# Mutating a minibinder against a Bacteroidota right-handed beta helix domain-containing protein

Target sequence: MIPTIHMIPFKHILFGAVVATAAPALAQQPRIVVQHAGSVQVFSDLGEAITAAQNNAELYLSGGSFVLPGGLALSKTLHFIGAGVHTDSTAASGPTILSTGTSANFRLNSSASGSSFSYITFNVPGNGICFGLGTSELDQTVESVEFHRCVFWQTVSLGVVAPCGSTSSFTECIFHSTLYGCNATTQVTRCIFDYQAGTGAEISAFQGGGLTMLNCVCLGTRIGDSGASVVMNSVFTRTSAPFWQSSGMTMTNNLLVSPDLTSNMGSFTESGNILGVPEGTIFMGESDTDYQFSDNLHLQSTCPGVGAGTDGTDMGIYGTDSPYKDGAMPHTPYFRKVNIAPGTDANGSLPVSVRVAAQPN

Starting binder: MSDKEVIFDVDLDLDVEEGTASQEEYLKGLNLKVKAFAKKSDDDIVLRLTIRQENEDGKTGRLRQLFLIEDDEIYALGKQVSEEDD

Structure prediction before any mutation:
Amino acid sequence: MIPTIHMIPFKHILFGAVVATAAPALAQQPRIVVQHAGSVQVFSDLGEAITAAQNNAELYLSGGSFVLPGGLALSKTLHFIGAGVHTDSTAASGPTILSTGTSANFRLNSSASGSSFSYITFNVPGNGICFGLGTSELDQTVESVEFHRCVFWQTVSLGVVAPCGSTSSFTECIFHSTLYGCNATTQVTRCIFDYQAGTGAEISAFQGGGLTMLNCVCLGTRIGDSGASVVMNSVFTRTSAPFWQSSGMTMTNNLLVSPDLTSNMGSFTESGNILGVPEGTIFMGESDTDYQFSDNLHLQSTCPGVGAGTDGTDMGIYGTDSPYKDGAMPHTPYFRKVNIAPGTDANGSLPVSVRVAAQPN
Amino acid sequence: MSDKEVIFDVDLDLDVEEGTASQEEYLKGLNLKVKAFAKKSDDDIVLRLTIRQENEDGKTGRLRQLFLIEDDEIYALGKQVSEEDD
Repeated sequence: MIPTIHMIPFKHILFGAVVATAAPALAQQPRIVVQHAGSVQVFSDLGEAITAAQNNAELYLSGGSFVLPGGLALSKTLHFIGAGVHTDSTAASGPTILSTGTSANFRLNSSASGSSFSYITFNVPGNGICFGLGTSELDQTVESVEFHRCVFWQTVSLGVVAPCGSTSSFTECIFHSTLYGCNATTQVTRCIFDYQAGTGAEISAFQGGGLTMLNCVCLGTRIGDSGASVVMNSVFTRTSAPFWQSSGMTMTNNLLVSPDLTSNMGSFTESGNILGVPEGTIFMGESDTDYQFSDNLHLQSTCPGVGAGTDGTDMGIYGTDSPYKDGAMPHTPYFRKVNIAPGTDANGSLPVSVRVAAQPN
Repeated sequence: MSDKEVIFDVDLDLDVEEGTASQEEYLKGLNLKVKAFAKKSDDDIVLRLTIRQENEDGKTGRLRQLFLIEDDEIYALGKQVSEEDD
């Protein structure tokens, strides 16, 4: 008789009801609504939706996973609007996830300039997001691309072959991997970075000094090879210098765990930085260096970063006059719950009930 | 943390027999409007929900979300947010 039993550890299989931690709710079948100038079209395939969309169309994506067209560049100005990135905020539909399937990165060429992405998780395994062609030719300039409240599981490359010159912004995004600048001009505001590669820098290659970082939290992440870039009002938990090989950099009002501000730097400008802060005294609730939506990255009331930003607000993502809202939630007003009848009733009415969170008056 | 939120419910009924319908609710004490717009296209309904609120500092928050009703299924689609400073 076959001795296959010893190849099956009881721990990972066979009380197979363990695997049956099956969620009681099934994921909705994905849908895309393409909207432009009052016209509405419905798709289930993202490639078909992109092909049909006119420039400046809005693509409203349901929860679930969508396959980006692999190997092809986005060559239109389009606005992709997802259902959200946090399961709690997307309970009716789940989070919106974009992927390319098995092999290709997602590319944007110069005709995609002005495109935007909101409330989307990018899970592009092995390949990431890439601006330009990424060939032996000079990369095309991709301008004015905006990411709002997105999650990136893989690399974001703002070009491959210098001199690139792309422009972009990232607001309230979460980076679980590298951001490669390729001499781009880029603003990063109230973002979280949690990747530590072990060698090099995880935010890098803004050699022309085109990176502006405001009110971010970098969990172990280092910035390198980024020239005269500007970093303000941000929190860095790397235990050694988080600013590396970036001559000309301006570093203003940042909070560091490291006792050392810089490593292997030429000239630089700095003021108002707070160094050598024990990590356990910084955040209200951090479980490890990997960011999870259950972490609480608000500063402890005794943290020296409280009110210490250049604008008098807290250092990190809860500073500014529009602080980060946990789970990448929109600011008030927003819907806590939406109940819609699945069709009209006998009188031709469609009942809709909403639970709203609002500002008090 | 930030517990300065007021929670309330709004019920709307949209008569889409003629192909489109809209309905809104204004909450004067909160300077807040909830609006629903529905458009019937063939056998599908696209519903757009919008909330808008202006606070005393003149800042306006707005959220718009689309829903698709197709074959007795409801699909929550993307949220469009406007975040305005003074």

The binder's first strand pairs backbone to backbone with the target's L350–A358 stretch. Its fourth and fifth strands cover a largely nonpolar surface that includes target P333, F335, V338 and I340, while its sixth reaches target R31, Y60 and Y119. All structures and outcomes here are computed, and none has been checked by experiment.

Each trial mutates the parent sequence, meaning the best design so far, and is compared with it. Residues belong to the binder unless marked as the target's.

## Trial 1

What does L66V, in the fifth strand, do to the interface?

Result: Predicted binding is essentially unchanged. Leucine rests against target V33 and Y60, whereas the shorter valine reaches only the tyrosine. Elsewhere, L30 gains contact with target P360. Leucine's extra reach seems to matter little, and the parent sequence stays as it is.

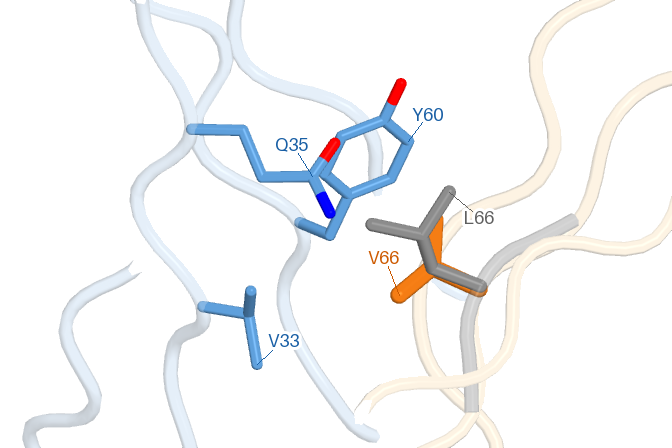
L66V beside target V33, Q35 and Y60, with the old side chain gray, the new one orange and target residues blue. In every panel, a dashed line is a polar contact in that particular model; a bond that most other predictions lack is treated as absent in the text.

## Trial 2

How does K39F/G61L, in the third and fifth strands, fare?

Result: The modelled interface improves. K39 only grazes target G38, but F39 lies against target V40. Likewise, G61 hardly reaches target P333, but L61 settles against that proline and target Q359. Both mutations plausibly bury more nonpolar surface, although their contributions cannot be separated. Both are carried forward.

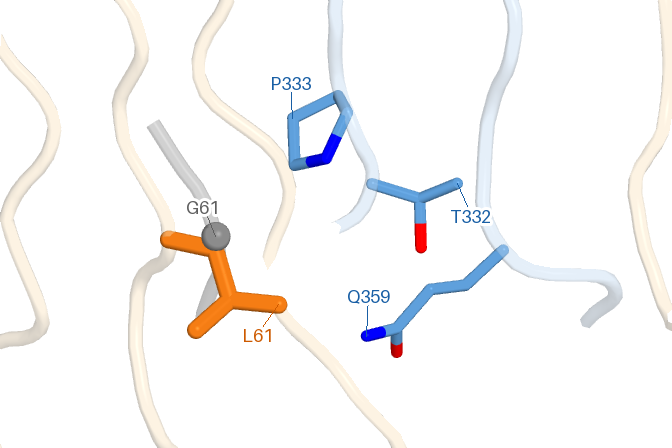
G61L with target T332, P333 and Q359.

## Trial 3

What follows when I69E places a charge in the fifth strand?

Result: Predicted binding is greatly reduced. Isoleucine sits among target I340, P342 and L350. Glutamate leaves that patch and forms a salt bridge with target R31, while the binder shifts and L49 loses target V352. The new ion pair apparently cannot replace the hydrophobic packing. I69 is retained.

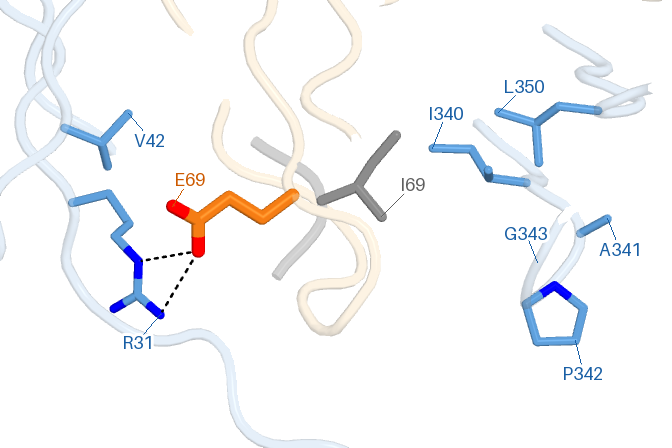
I69E with target R31, I340, P342 and L350.

## Trial 4

How does the uncharged substitution I69T compare with the parent sequence?

Result: The modelled interface deteriorates sharply. Threonine branches like isoleucine but is smaller and polar, and it holds no lasting contact with the target. The binder again shifts, separating L61 from target P333. Charge alone therefore seems insufficient to explain the previous outcome. The mutation is discarded.

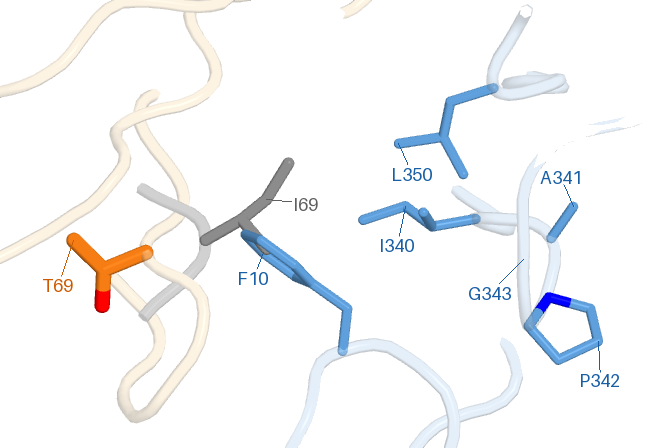
I69T with target I340, P342 and L350.

## Trial 5

What happens with I69A, which leaves just a methyl group?

Result: This mutation is expected to reduce affinity, though less severely than the previous two. The binder moves, and alanine lies against target R31 instead of the hydrophobic patch. Together, the three substitutions suggest that nonpolar bulk here holds the binder in place, with polarity perhaps adding a further penalty. The parent sequence keeps I69.

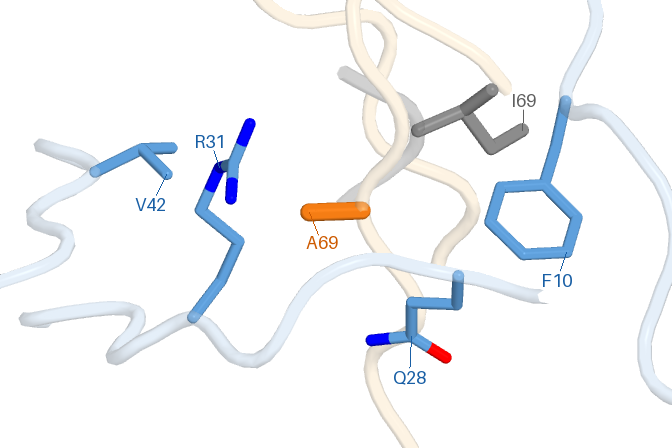
I69A with target Q28, R31 and V42, the old binder superimposed on the new pose.

## Trial 6

What is the effect of V81D in the sixth strand?

Result: It is expected to enhance affinity. Valine touches only target P330. Aspartate preserves that contact, reaches target T332, hydrogen bonds to target Y119 and forms a salt bridge with target R149. A carboxylate probably suits this spot because a hydrogen bond donor and a positive charge both lie within reach. V81D joins the parent sequence.

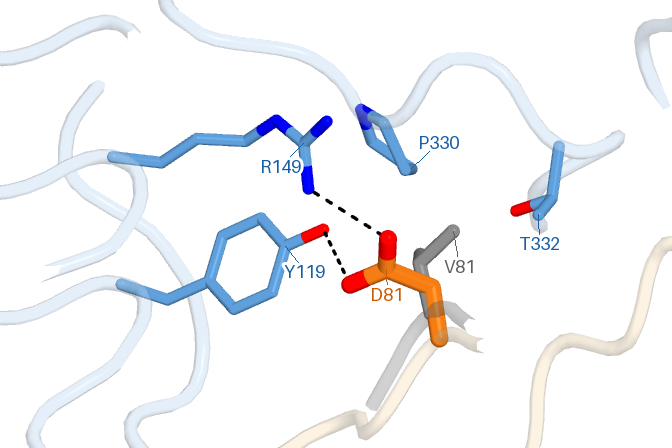
V81D with target Y119, R149, P330 and T332.

## Trial 7

How does the design respond to L32T in the third strand?

Result: The mutation is predicted to be harmless, with no clear benefit. Leucine leans on target P333, while threonine merely brushes target A358. I51 and L61 also cover that proline, which may make the lost contact redundant. L32 stays.

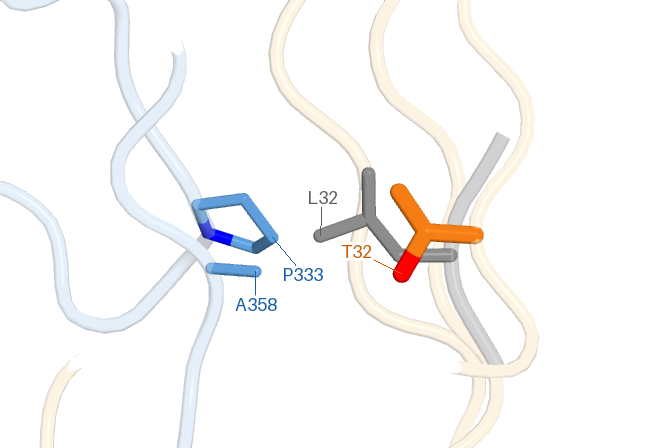
L32T with target P333 and A358.

## Trial 8

What comes of E5R/Q65L, which alters the loop before the first strand and a fifth-strand position?

Result: Predicted binding is reduced. E5 makes a salt bridge with target K325 and a hydrogen bond to target Y334. Arginine gives up both, bonding instead to the backbone of target P330 and T332. L65 touches target F335 as glutamine does, but L63 loses that ring. Reversing the charge near a lysine is a plausible cause, although neither mutation is tested alone. Neither is kept.

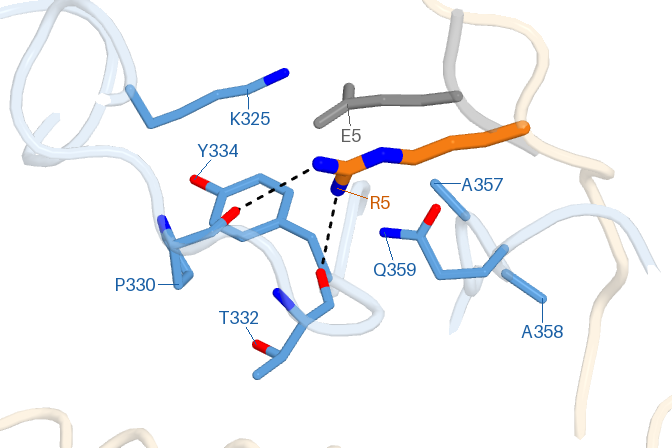
E5R with target K325, P330, T332 and Y334.

## Trial 9

What does Q65R do by itself?

Result: Predicted binding is improved. Glutamine lies against target F335, whereas arginine only skims target A83 and F335. Some other contacts also disappear, including the one between I69 and target L350, so the contacts do not explain the gain. Q65R is carried forward.

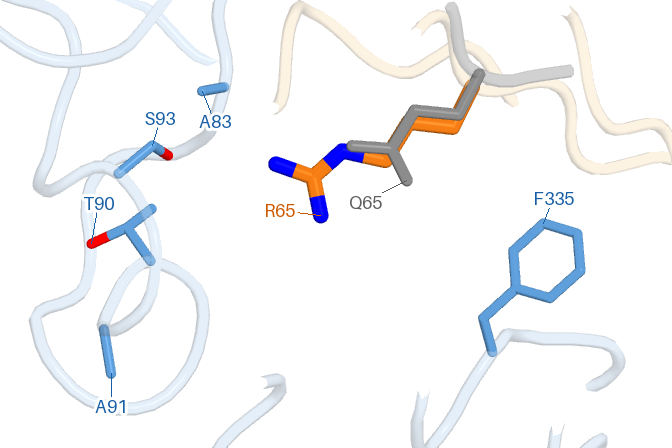
Q65R with target A83, S93 and F335.

## Trial 10

How does V6I/L77N, in the first and sixth strands, turn out?

Result: The pair is predicted to be very harmful. I6 preserves valine's backbone hydrogen bond with target A358 and its contact with target P360. L77 nestles among target V33, Y60, L61 and S62, but asparagine retains only the tyrosine. The binder shifts, and I74, Y75 and G78 lose hydrogen bonds to the target. Loss of a hydrophobic anchor at position 77 is the likelier cause, though this trial does not isolate it. Both mutations are dropped.

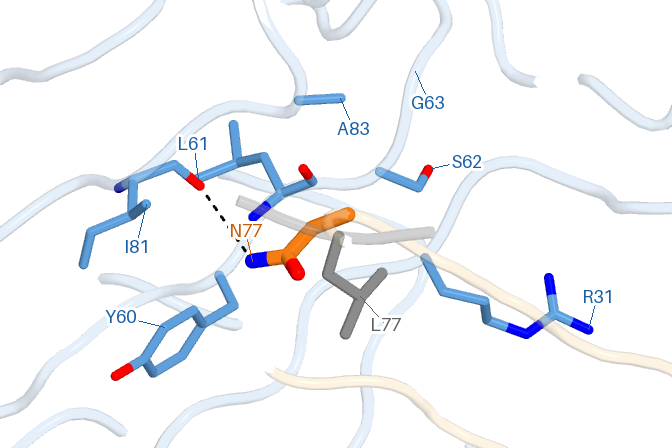
L77N with target Y60, L61 and S62.

## Trial 11

What happens when L63Q introduces an amide into the fifth strand?

Result: The modelled interface deteriorates severely. Leucine fits against target P330, Y334 and F335, while glutamine finds no stable partner. The binder repositions, and L49 and L61 lose contacts too. These target rings probably offer a polar amide little in exchange for shedding its water. L63 remains.

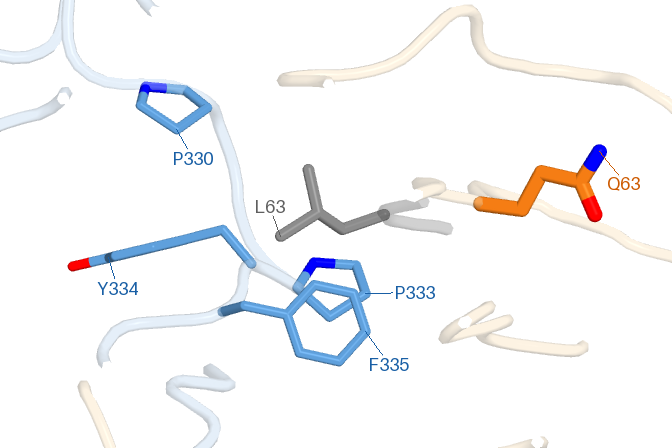
L63Q with target P330, P333, Y334 and F335.

## Trial 12

What is the consequence of F8S, which removes a ring from the first strand?

Result: Predicted binding stays about the same. Serine loses phenylalanine's side-chain contact with target V356 but maintains the backbone hydrogen bond to it. Strand pairing thus appears to matter more here than the ring. The parent sequence keeps F8.

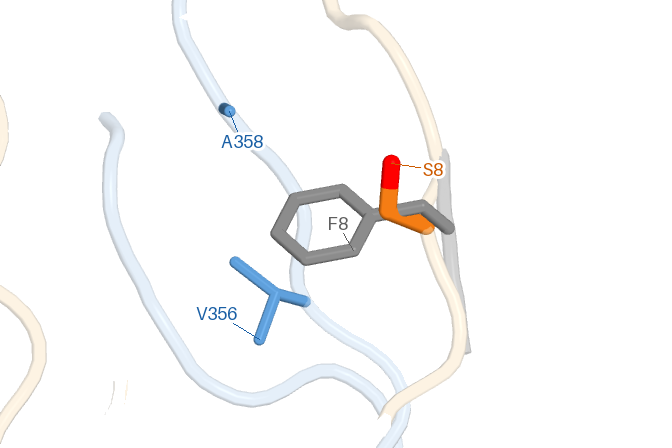
F8S with target V356 and A358.

## Trial 13

How does E56S/G78A, in a loop and the sixth strand, affect the design?

Result: It is expected to reduce affinity greatly. E56 scarcely meets target N361, so serine has little contact to lose. G78 makes a backbone hydrogen bond with target L61. Alanine lacks this bond and presses against target Y60, I81 and G82, while I74 loses its hydrogen bond to target Q28. The added methyl may wedge the strand away, although a contribution from E56S cannot be excluded. Neither mutation is adopted.

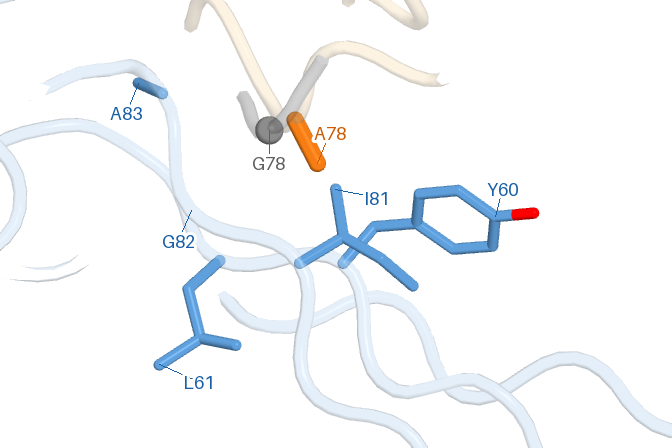
G78A with target Y60, L61, I81 and G82.

## The final design and what the target wants

The best design is K39F/G61L/Q65R/V81D. Its interface is modelled with confidence, and its predicted binding is greatly improved over the start.

Final binder: MSDKEVIFDVDLDLDVEEGTASQEEYLKGLNLKVKAFAFKSDDDIVLRLTIRQENEDGKTLRLRRLFLIEDDEIYALGKQDSEEDD

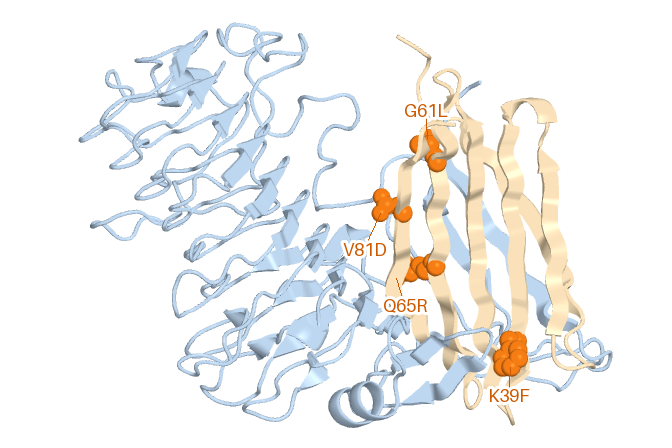
The final complex, with the target pale blue, the binder pale orange and the side chains that differ from the start as orange spheres.

The predictions favor a binder that pairs its first strand with target L350–A358 and anchors itself with sizeable nonpolar side chains: L63 against target Y334 and F335, I69 against target I340 and P342, and probably L77 near target Y60. F39 and L61, taken together, extend this packing. Aspartate is favored at position 81, facing target Y119 and R149, as is arginine at 65, for unclear reasons. Positions 8, 32 and 66 each tolerate the smaller residue tried.

The models argue against small or polar residues at 69 and a polar one at 63, even when new polar contacts appear. Less certainly, because the evidence comes from paired mutations, they also favor keeping position 5 acidic and leaving glycine at 78, where the two backbones meet.